# Fitting an antibody to the loops of a bacterial cytoskeletal protein

A lone lysine stood out in the binding site on this bacterial polymer-forming cytoskeletal protein. It was the only charged side chain on a surface of prolines, glycines, small polar residues and hydrophobic patches. Facing it was an antibody Fv, made of a heavy (VH) and a light (VL) variable domain.

Target sequence: MSDVIVIDGDMTTFKPSFGAATVVVRPGRITASGKARVLGKLACVVGDETSVSVAGCMYSAGPYSIPGTGTLSIASLAANQQAGTCQTGSKKLLLKGGSFTARFTVSVPAMQPPPGPGSPIPDPTPTYSGSGSFVATDATVKAG

Starting Fv: VH: EVQLVESGGGLVQPGGSLRLSCAASGFDIDDYPMSWVRQAPGKGLEWVATIYQDGSRTYYLDSVKGRFTISRDSSKNTLYLQMNSLRAEDTAVYYCAPGGLFGFIYWGQGTLVTVSS VL: DIQMTQSPSSLSASVGDRVTITCKASQNIYRKVAWYQQKPGKAPKTLIYLADYLYTGVPSRFSGSGSGTDFTLTISSLQPEDFATYFCLQDLRYPNTFGQGTKVEIK

This is the structural model for those sequences.
């Protein structure tokens, strides 16, 4: 089964829901690590998703309503985002597929306003899990 | 395109009950805290209740606590407000809206609840 | 409970005017302010969230500012479609609370 390949410079989108956290998301951008081309387009491979990093996104989480900040990244690809038979070097081509697992890594914790006298309480959770997808800029470039 | 369609409003006597529904499309209600906000005729906006996306936390305006229950059905992408022991001061247009960091992002058209003898 | 006090309650202005509406919170709400526009018989529309983030599709003549307790909505050049009532909201604590509204009318 063929699917659209992810090429150098393609964007990612992220759903704003990261479990109990809500994130002010921004699109990410993926960078191809190699020089291989498919139908003239510079192709991304599995592993290139680690180039996606969107820093400085604000978030809140449940009772931690004073916003913090963190970084959006890709935690893992779905199986349908990895080509079965199409490779460049020793790495599989990266396909649009469905949804990848996203990660939000806390930099500045969101804070809970104190329930009574006292100081705001920091969010103890260091990471939140969510989802996202690739946005293909050239839907005509496909592989299996 | 995001749409929220509230329904279930109407005329009811004091002490009566109604169940409001809010059918959402264009987004997944499980991605956001979902809220009910009301507006009495000619008055300002008043937050009523919120349910968090994991369903484990609910919050209510003090005057409705114990009488109103917010809930959701993820398979129908629909938010509910069960209103019991209705009082004249509950008369309002009721809106549903997703929340979170963004305040109340999208608003439905509202459904009118009138409580009178 | 956090009270949100809007000023002014109403104002009259001409097309092209710069309009400033303020909202004062009774305690520190950090950046947890949103602004809404409402026309008669219609649901509110989101303009601004997190004090100064412009919601998608809202014209750039709208802007928000402030932190802590003092917040401002500005319309840089009023257009005919901007005559409406405007509300601020704090969403830091429950109960979430709205300001009383500011009616902007044509002069």
């Amino acid at each position: 089964m063929s699917d659209v390949i992810v090429i150098d410079g393609d964007m990612t989108t992220f759903k704003p829901s990261f479990g109990a956290a809500t994130v002010v998301v921004r699109p990410g951008r993926i960078t191809a690590s190699g020089k291989a081309r498919v139908l003239g387009k510079l192709a991304c491979v599995v592993g290139d998703e680690t180039s996606v990093s969107v820093a400085g996104c604000m978030y809140s989480a449940g009772p931690y309503s004073i916003p913090g900040t963190g970084t959006l990244s890709i935690a893992s690809l779905a199986a349908n985002q990895q080509a079965g038979t199409c490779q460049t070097g020793s790495k599989k081509l990266l396909l649009k597929g469905g949804s990848f697992t996203a990660r939000f890594t806390v930099s500045v914790p969101a804070m809970q306003p104190p329930p009574g006298p006292g100081s705001p309480i920091p969010d103890p959770t260091p990471t939140y899990s969510g989802s996202g997808s690739f946005v293909a800029t050239d839907a005509t470039v496909k592989a299996g | 395109e995001v749409q929220l369609v509230e329904s279930g409003g109407g005329l009811v006597q004091p002490g009566g009950s109604l169940r409001l529904s809010c059918a959402a499309s264009g987004f997944d209600i499980d991605d956001y805290p979902m809220s009910w906000v009301r507006q009495a005729p000619g008055k300002g906006l008043e937050w009523v209740a919120t349910i968090y996306q994991d369903g484990s936390r609910t919050y209510y305006l003090d005057s409705v606590k114990g009488r109103f229950t917010i809930s959701r059905d993820s398979s129908k992408n629909t938010l509910y407000l069960q209103m019991n022991s209705l009082r004249a001061e509950d008369t309002a247009v009721y809106y549903c809206a997703p929340g979170g960091l963004f305040g109340f992002i999208y608003w439905g058209q509202g459904t009118l609840v009138t409580v009178s003898s | 409970d956090i009270q949100m006090t809007q000023s002014p309650s109403s104002l009259s202005a001409s097309v092209g005017d710069r309009v400033t509406i303020t909202c004062k919170a009774s305690q520190n709400i950090y950046r947890k302010v949103a602004w809404y526009q409402q026309k008669p018989g219609k649901a509110p529309k989101t303009l601004i969230y997190l004090a100064d983030y412009l919601y998608t599709g809202v014209p750039s003549r709208f802007s928000g500012s402030g932190s802590g307790t003092d917040f401002t909505l500005t319309i840089s050049s009023l257009q005919p479609e901007d005559f409406a009532t405007y509300f601020c909201l704090q969403d830091l604590r429950y109960p979430n609370t709205f300001g009383q509204g500011t009616k902007v009318e044509i002069k």

All structures and binding changes described here were computational predictions, not experimental observations. Each variant was built on the baseline, the best design up to that point, and compared with it. Antibody residues carry a VH or VL label, all others belong to the target, and numbering is sequential along each chain.

## The heavy-chain loops and CDR-L1

Set against the starting baseline, VH Y52F with VL K32I was predicted to bind worse. In CDR-H2, phenylalanine still rested on target G62 but lacked the hydroxyl that had hydrogen-bonded to its backbone. In CDR-L1, the lysine had lain against target S65 and P67, whereas isoleucine reached only P67. Either loss could have mattered, and new contacts elsewhere, including a salt bridge from VH D28 to target K15, did not compensate.

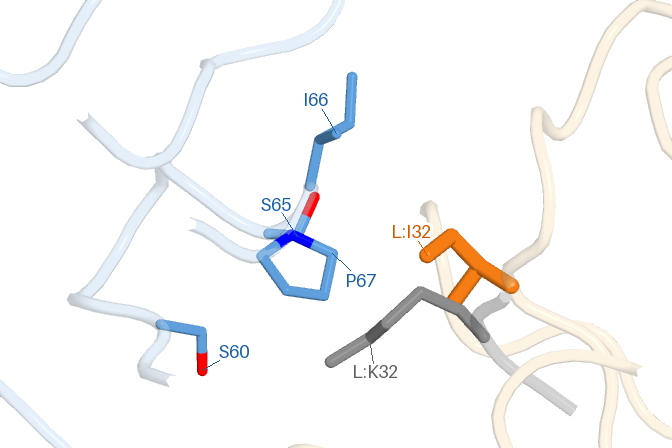
VL K32I beside target S60, S65, I66 and P67, with the old side chain gray, the new one orange and target residues blue. Here and below, any dashes link polar atoms that lie close in one sampled model; the text follows the consensus of the predictions, so the two can differ.

The variant combining VH D31N and VH F102Y behaved in the model as a severely compromised binder. The CDR-H1 aspartate had formed a salt bridge with target K15, and the CDR-H3 phenylalanine had nestled against P16, T22 and V24. The mutant could not be placed reliably, so its contacts were unknown. Removing the charge and pushing a hydroxyl into a largely nonpolar patch were both plausible causes.

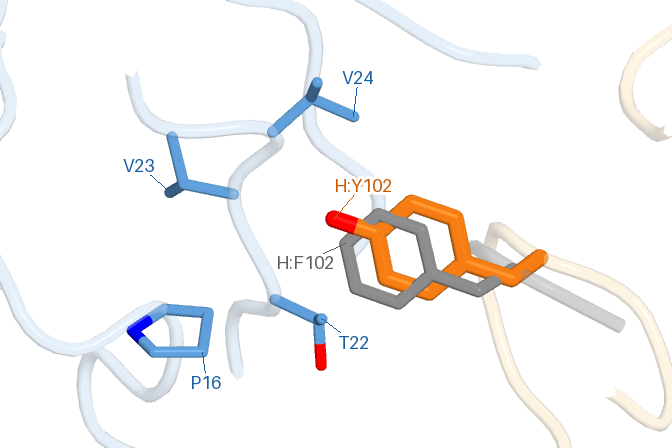
VH F102Y with target P16, T22, V23 and V24.

With VL Y30Q and VL K32V, predicted binding fell far short of the baseline. These CDR-L1 positions had covered the target loop from S65 to P67, with the tyrosine against I66. No trustworthy arrangement of the complex emerged. A polar amide and a short valine may have covered that loop poorly, though their effects could not be separated.

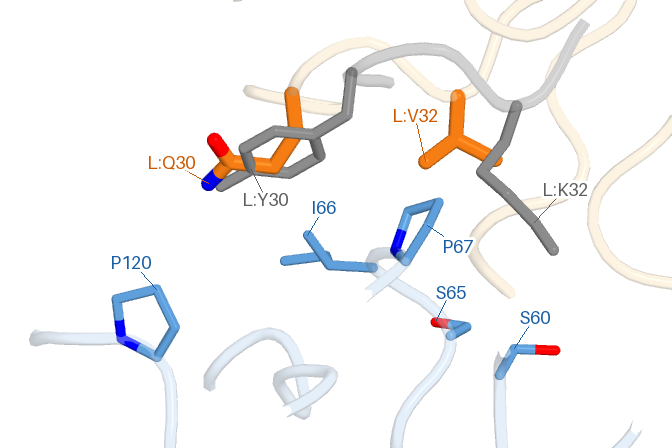
VL Y30Q and VL K32V near target S65, I66, P67 and P120.

The takeaway for VH F102M with VL R31Y was that predicted binding held steady. Methionine kept none of the phenylalanine's contacts consistently, while the change to tyrosine in CDR-L1 traded target M58 for I66 and P67. The new ring may have offset the loss of the old one. Neither mutation was kept.

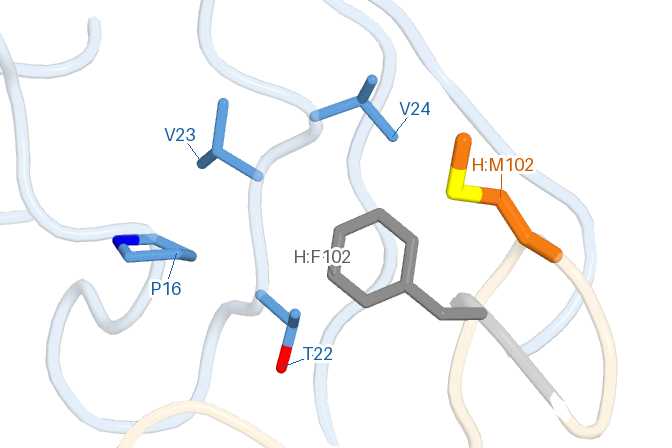
VH F102M with target P16, T22, V23 and V24.

For VL Y30G, the computed affinity declined sharply. Glycine removed the side chain that had leaned on target I66, and the Fv no longer had a dependable placement. This single mutation showed that the position mattered, probably through hydrophobic packing, though glycine could also have loosened CDR-L1.

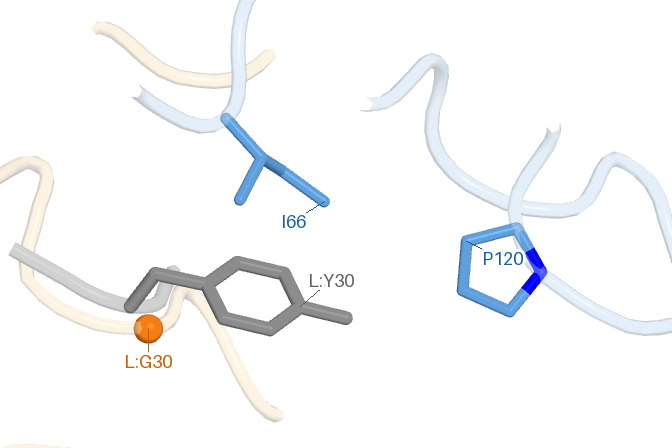
VL Y30G beside target I66 and P120.

## CDR-H1 and CDR-L3

What VH Y32R and VL R93Y did together was reduce predicted binding. The CDR-H1 tyrosine had only grazed target P16, and arginine found no lasting partner there. In CDR-L3, the new tyrosine stayed against target P113 but lost the original arginine's hydrogen bond to the P114 backbone. CDR-H2 also lost its bonds to target G19 and G62, so the damage may have been spread across the interface.

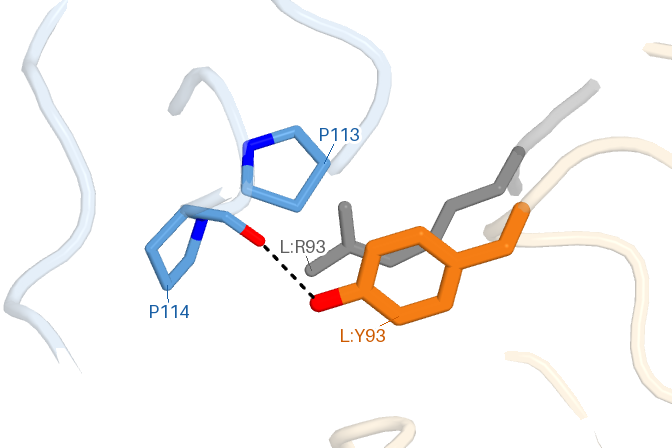
VL R93Y next to target P113 and P114.

Compared with the baseline, still the starting Fv, VH I29V was predicted to bind better. Neither isoleucine nor valine at this CDR-H1 position stayed in contact with the target. On the other chain, VL K32 gained a hydrogen bond to the backbone of target S65. The smaller side chain may have subtly reseated the Fv, but its own contacts offered no explanation. This variant became the baseline.

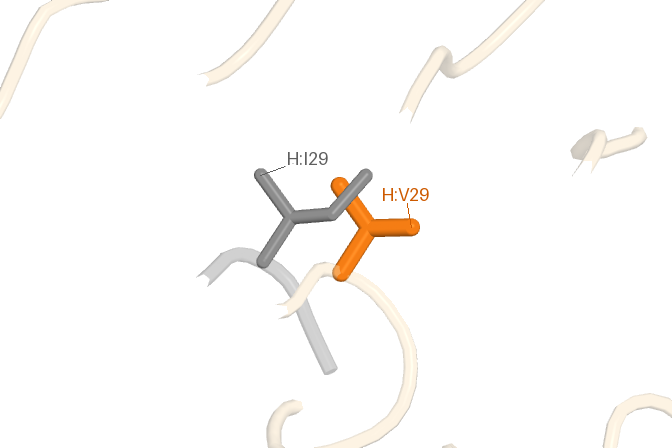
VH I29V, with no target residue close enough to be drawn.

## CDR-H3 and CDR-L1

The variant carrying VH F102Q and VL K32R behaved as an improved binder in the prediction. Glutamine retained only V24 of the phenylalanine's target partners. Arginine kept the hydrogen bond to the S65 backbone but gave up the lysine's packing against S65 and P67.

The gains appeared in CDR-H1, where VH D28 formed a salt bridge with target K15 and VH D31 settled against P16. VH D30 also took over from VH D31 in making a backbone hydrogen bond with S17. A better fit around the lysine may have outweighed the lost packing. Both mutations entered the baseline, with their separate contributions unknown.

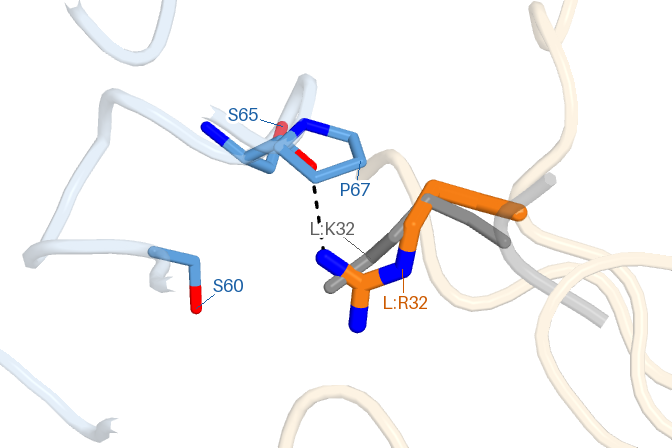
VL K32R with target S60, S65 and P67.

## CDR-H2 and the target's glycine loops

With VH Y52R and VH Q53N, modelled binding outperformed the baseline. Arginine lay against target G62 without the tyrosine's hydrogen bond. The glutamine had by then been hydrogen-bonding to target T22 and the backbones of G19 and A21. Asparagine preserved those bonds and turned a simple contact with S17 into another. Its shorter amide plausibly suited this compact loop, although the pairing left the credit uncertain. Both mutations were carried forward.

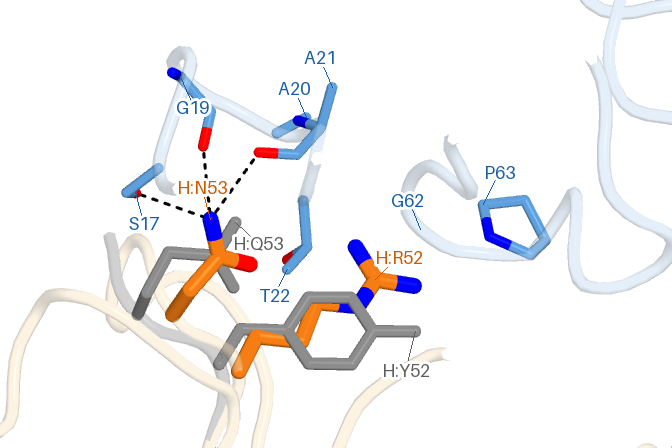
VH Y52R and VH Q53N among target S17, G19, A21, T22 and G62.

For VH N53K, the upshot was that predicted binding deteriorated badly. Lysine was modelled with the same hydrogen-bond partners as asparagine, so those did not explain the drop. Nearby, VH D30 lost its backbone bond with target S17, and VH D54 lost contact with G19. The longer, charged side chain may have displaced its neighbours or been costly to take out of water.

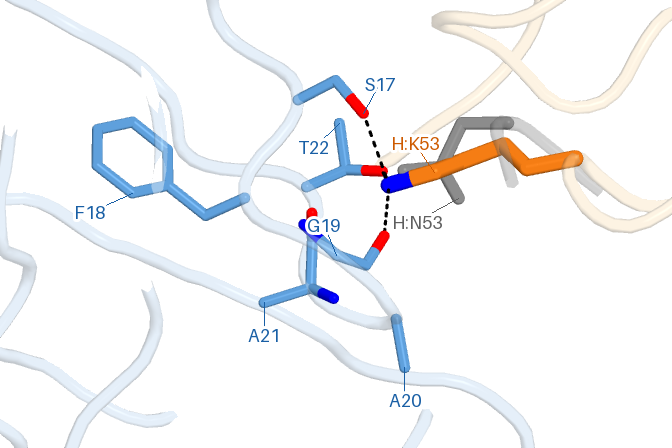
VH N53K against the target stretch from S17 to T22.

## Side chains of CDR-L1 and CDR-H2

For VL Y30M, the expected affinity held steady. The baseline tyrosine touched target I66 and P120, while methionine touched only I66. Taken with the glycine result, this suggested that covering I66 mattered more than having a ring or reaching P120. The tyrosine stayed.

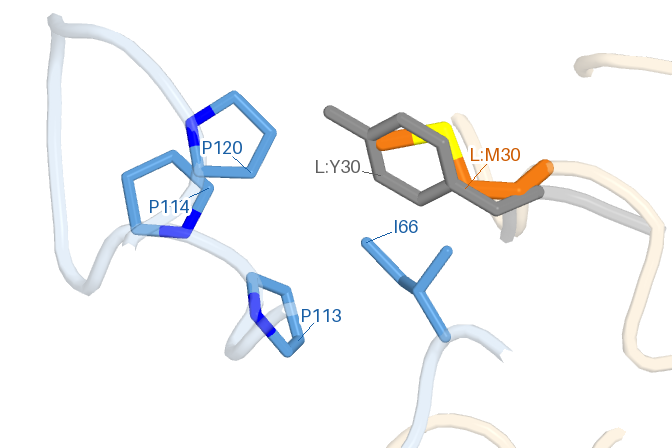
VL Y30M with target I66, P113, P114 and P120.

What VH N53L did, basically, was weaken predicted binding. Leucine sat against target S17 and T22, but its hydrocarbon side chain could make none of asparagine's hydrogen bonds. As with lysine, the VH D30 and VH D54 contacts disappeared, and new ones from VH D31 did not make up the difference. This loop appeared to prefer a partner that was both compact and polar.

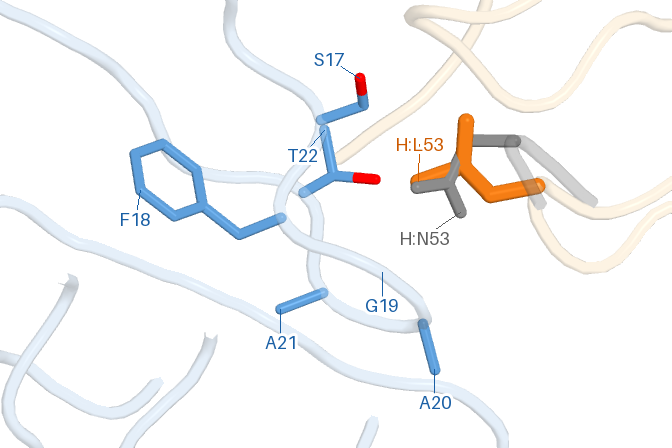
VH N53L against the target stretch from S17 to T22.

Relative to the baseline, VH R52D came out equivalent in predicted binding and was not adopted. Arginine had rested on target G62, which aspartate only brushed. Tolerance of a full charge reversal suggested that the positive charge contributed little beside this uncharged loop.

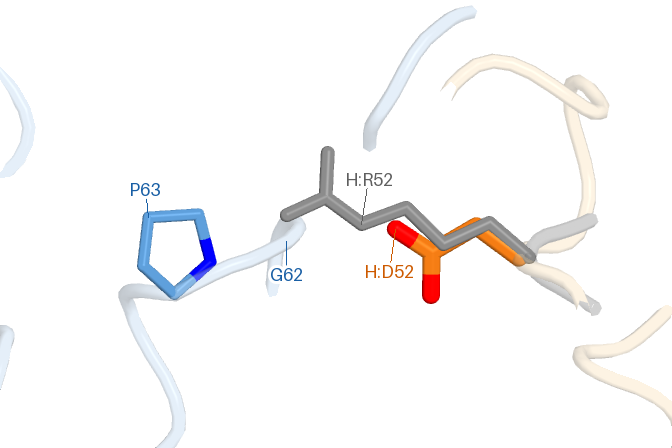
VH R52D beside target G62 and P63.

Variant VL Y30W behaved in the model as a binder on a par with the baseline. Tryptophan covered target I66 and P120 just as tyrosine had. Once that nonpolar surface was covered, a larger ring apparently added nothing, and the baseline stood.

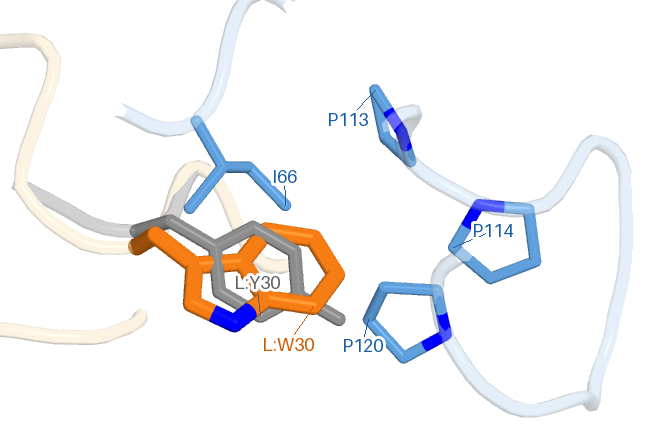
VL Y30W with target I66, P113, P114 and P120.

## The hydrophobic patch and target G62

With VH R52I and VH L101F, predicted binding underperformed the baseline by a wide margin. Isoleucine lost touch with target G62. In CDR-H3, the leucine had fitted against target V24, M58, Y59, S60 and P67, and phenylalanine kept all but P67. VL R32 picked up that proline, while VL Y30 lost P120. The bulkier ring may have shifted the interface, but a penalty from the branched, nonpolar isoleucine could not be excluded.

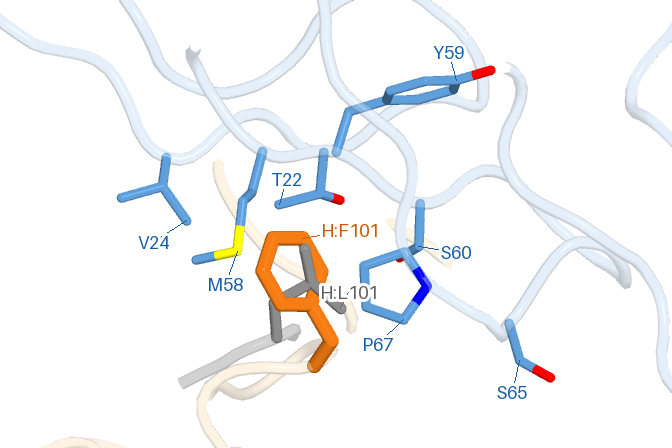
VH L101F among target V24, M58, Y59, S60 and P67.

The takeaway for VH R52Q was that computed binding stayed level. Like aspartate, glutamine only skimmed target G62, again suggesting that arginine's closer contact was dispensable. The baseline was unchanged.

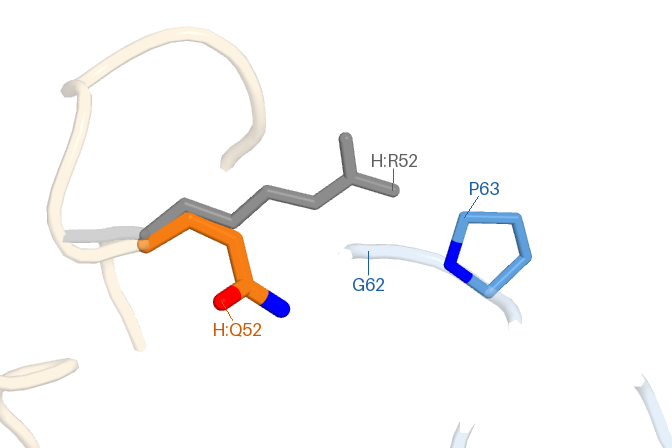
VH R52Q beside target G62 and P63.

## The interface as a whole

The best design carried VH I29V, VH Y52R, VH Q53N, VH F102Q and VL K32R. It was predicted to bind far better than the starting Fv, with a confidently modelled interface.

Final Fv: VH: EVQLVESGGGLVQPGGSLRLSCAASGFDVDDYPMSWVRQAPGKGLEWVATIRNDGSRTYYLDSVKGRFTISRDSSKNTLYLQMNSLRAEDTAVYYCAPGGLQGFIYWGQGTLVTVSS VL: DIQMTQSPSSLSASVGDRVTITCKASQNIYRRVAWYQQKPGKAPKTLIYLADYLYTGVPSRFSGSGSGTDFTLTISSLQPEDFATYFCLQDLRYPNTFGQGTKVEIK

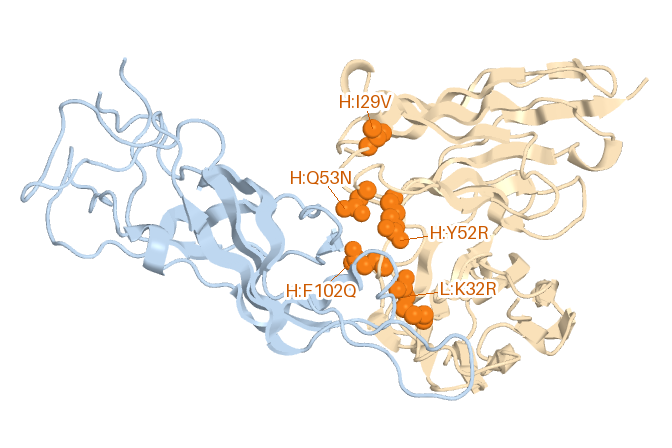
The whole final complex, with the target pale blue, the Fv pale orange and side chains that differ from the start as orange spheres.

Around the target's lysine, the predictions favored acidic and polar partners: VH D28 and VH D31 facing K15, and a short, neutral amide at VH 53 bonding into the stretch from S17 to T22. Within CDR-H1, they also preferred valine to isoleucine at VH 29, despite its lack of steady contact.

On the nonpolar surface, they favored leucine at VH 101 against target V24, M58, Y59 and P67, and a sizeable hydrophobic side chain at VL 30 over I66, whether tyrosine, methionine or tryptophan. Arginines at VL 32 and VL 93 donated hydrogen bonds to the target backbone at S65 and P114, while VL L92 touched both S65 and P113. VH 52 accepted arginine, aspartate or glutamine, and VH 102 did not need a ring in the combinations tried.

The clearest things to avoid, by these predictions, were glycine at VL 30 and lysine or leucine at VH 53. Neutralizing VH D31, enlarging VH L101, replacing VL R93 with tyrosine and putting a branched hydrophobic residue at VL 32 also looked risky, though each was tested only alongside another mutation.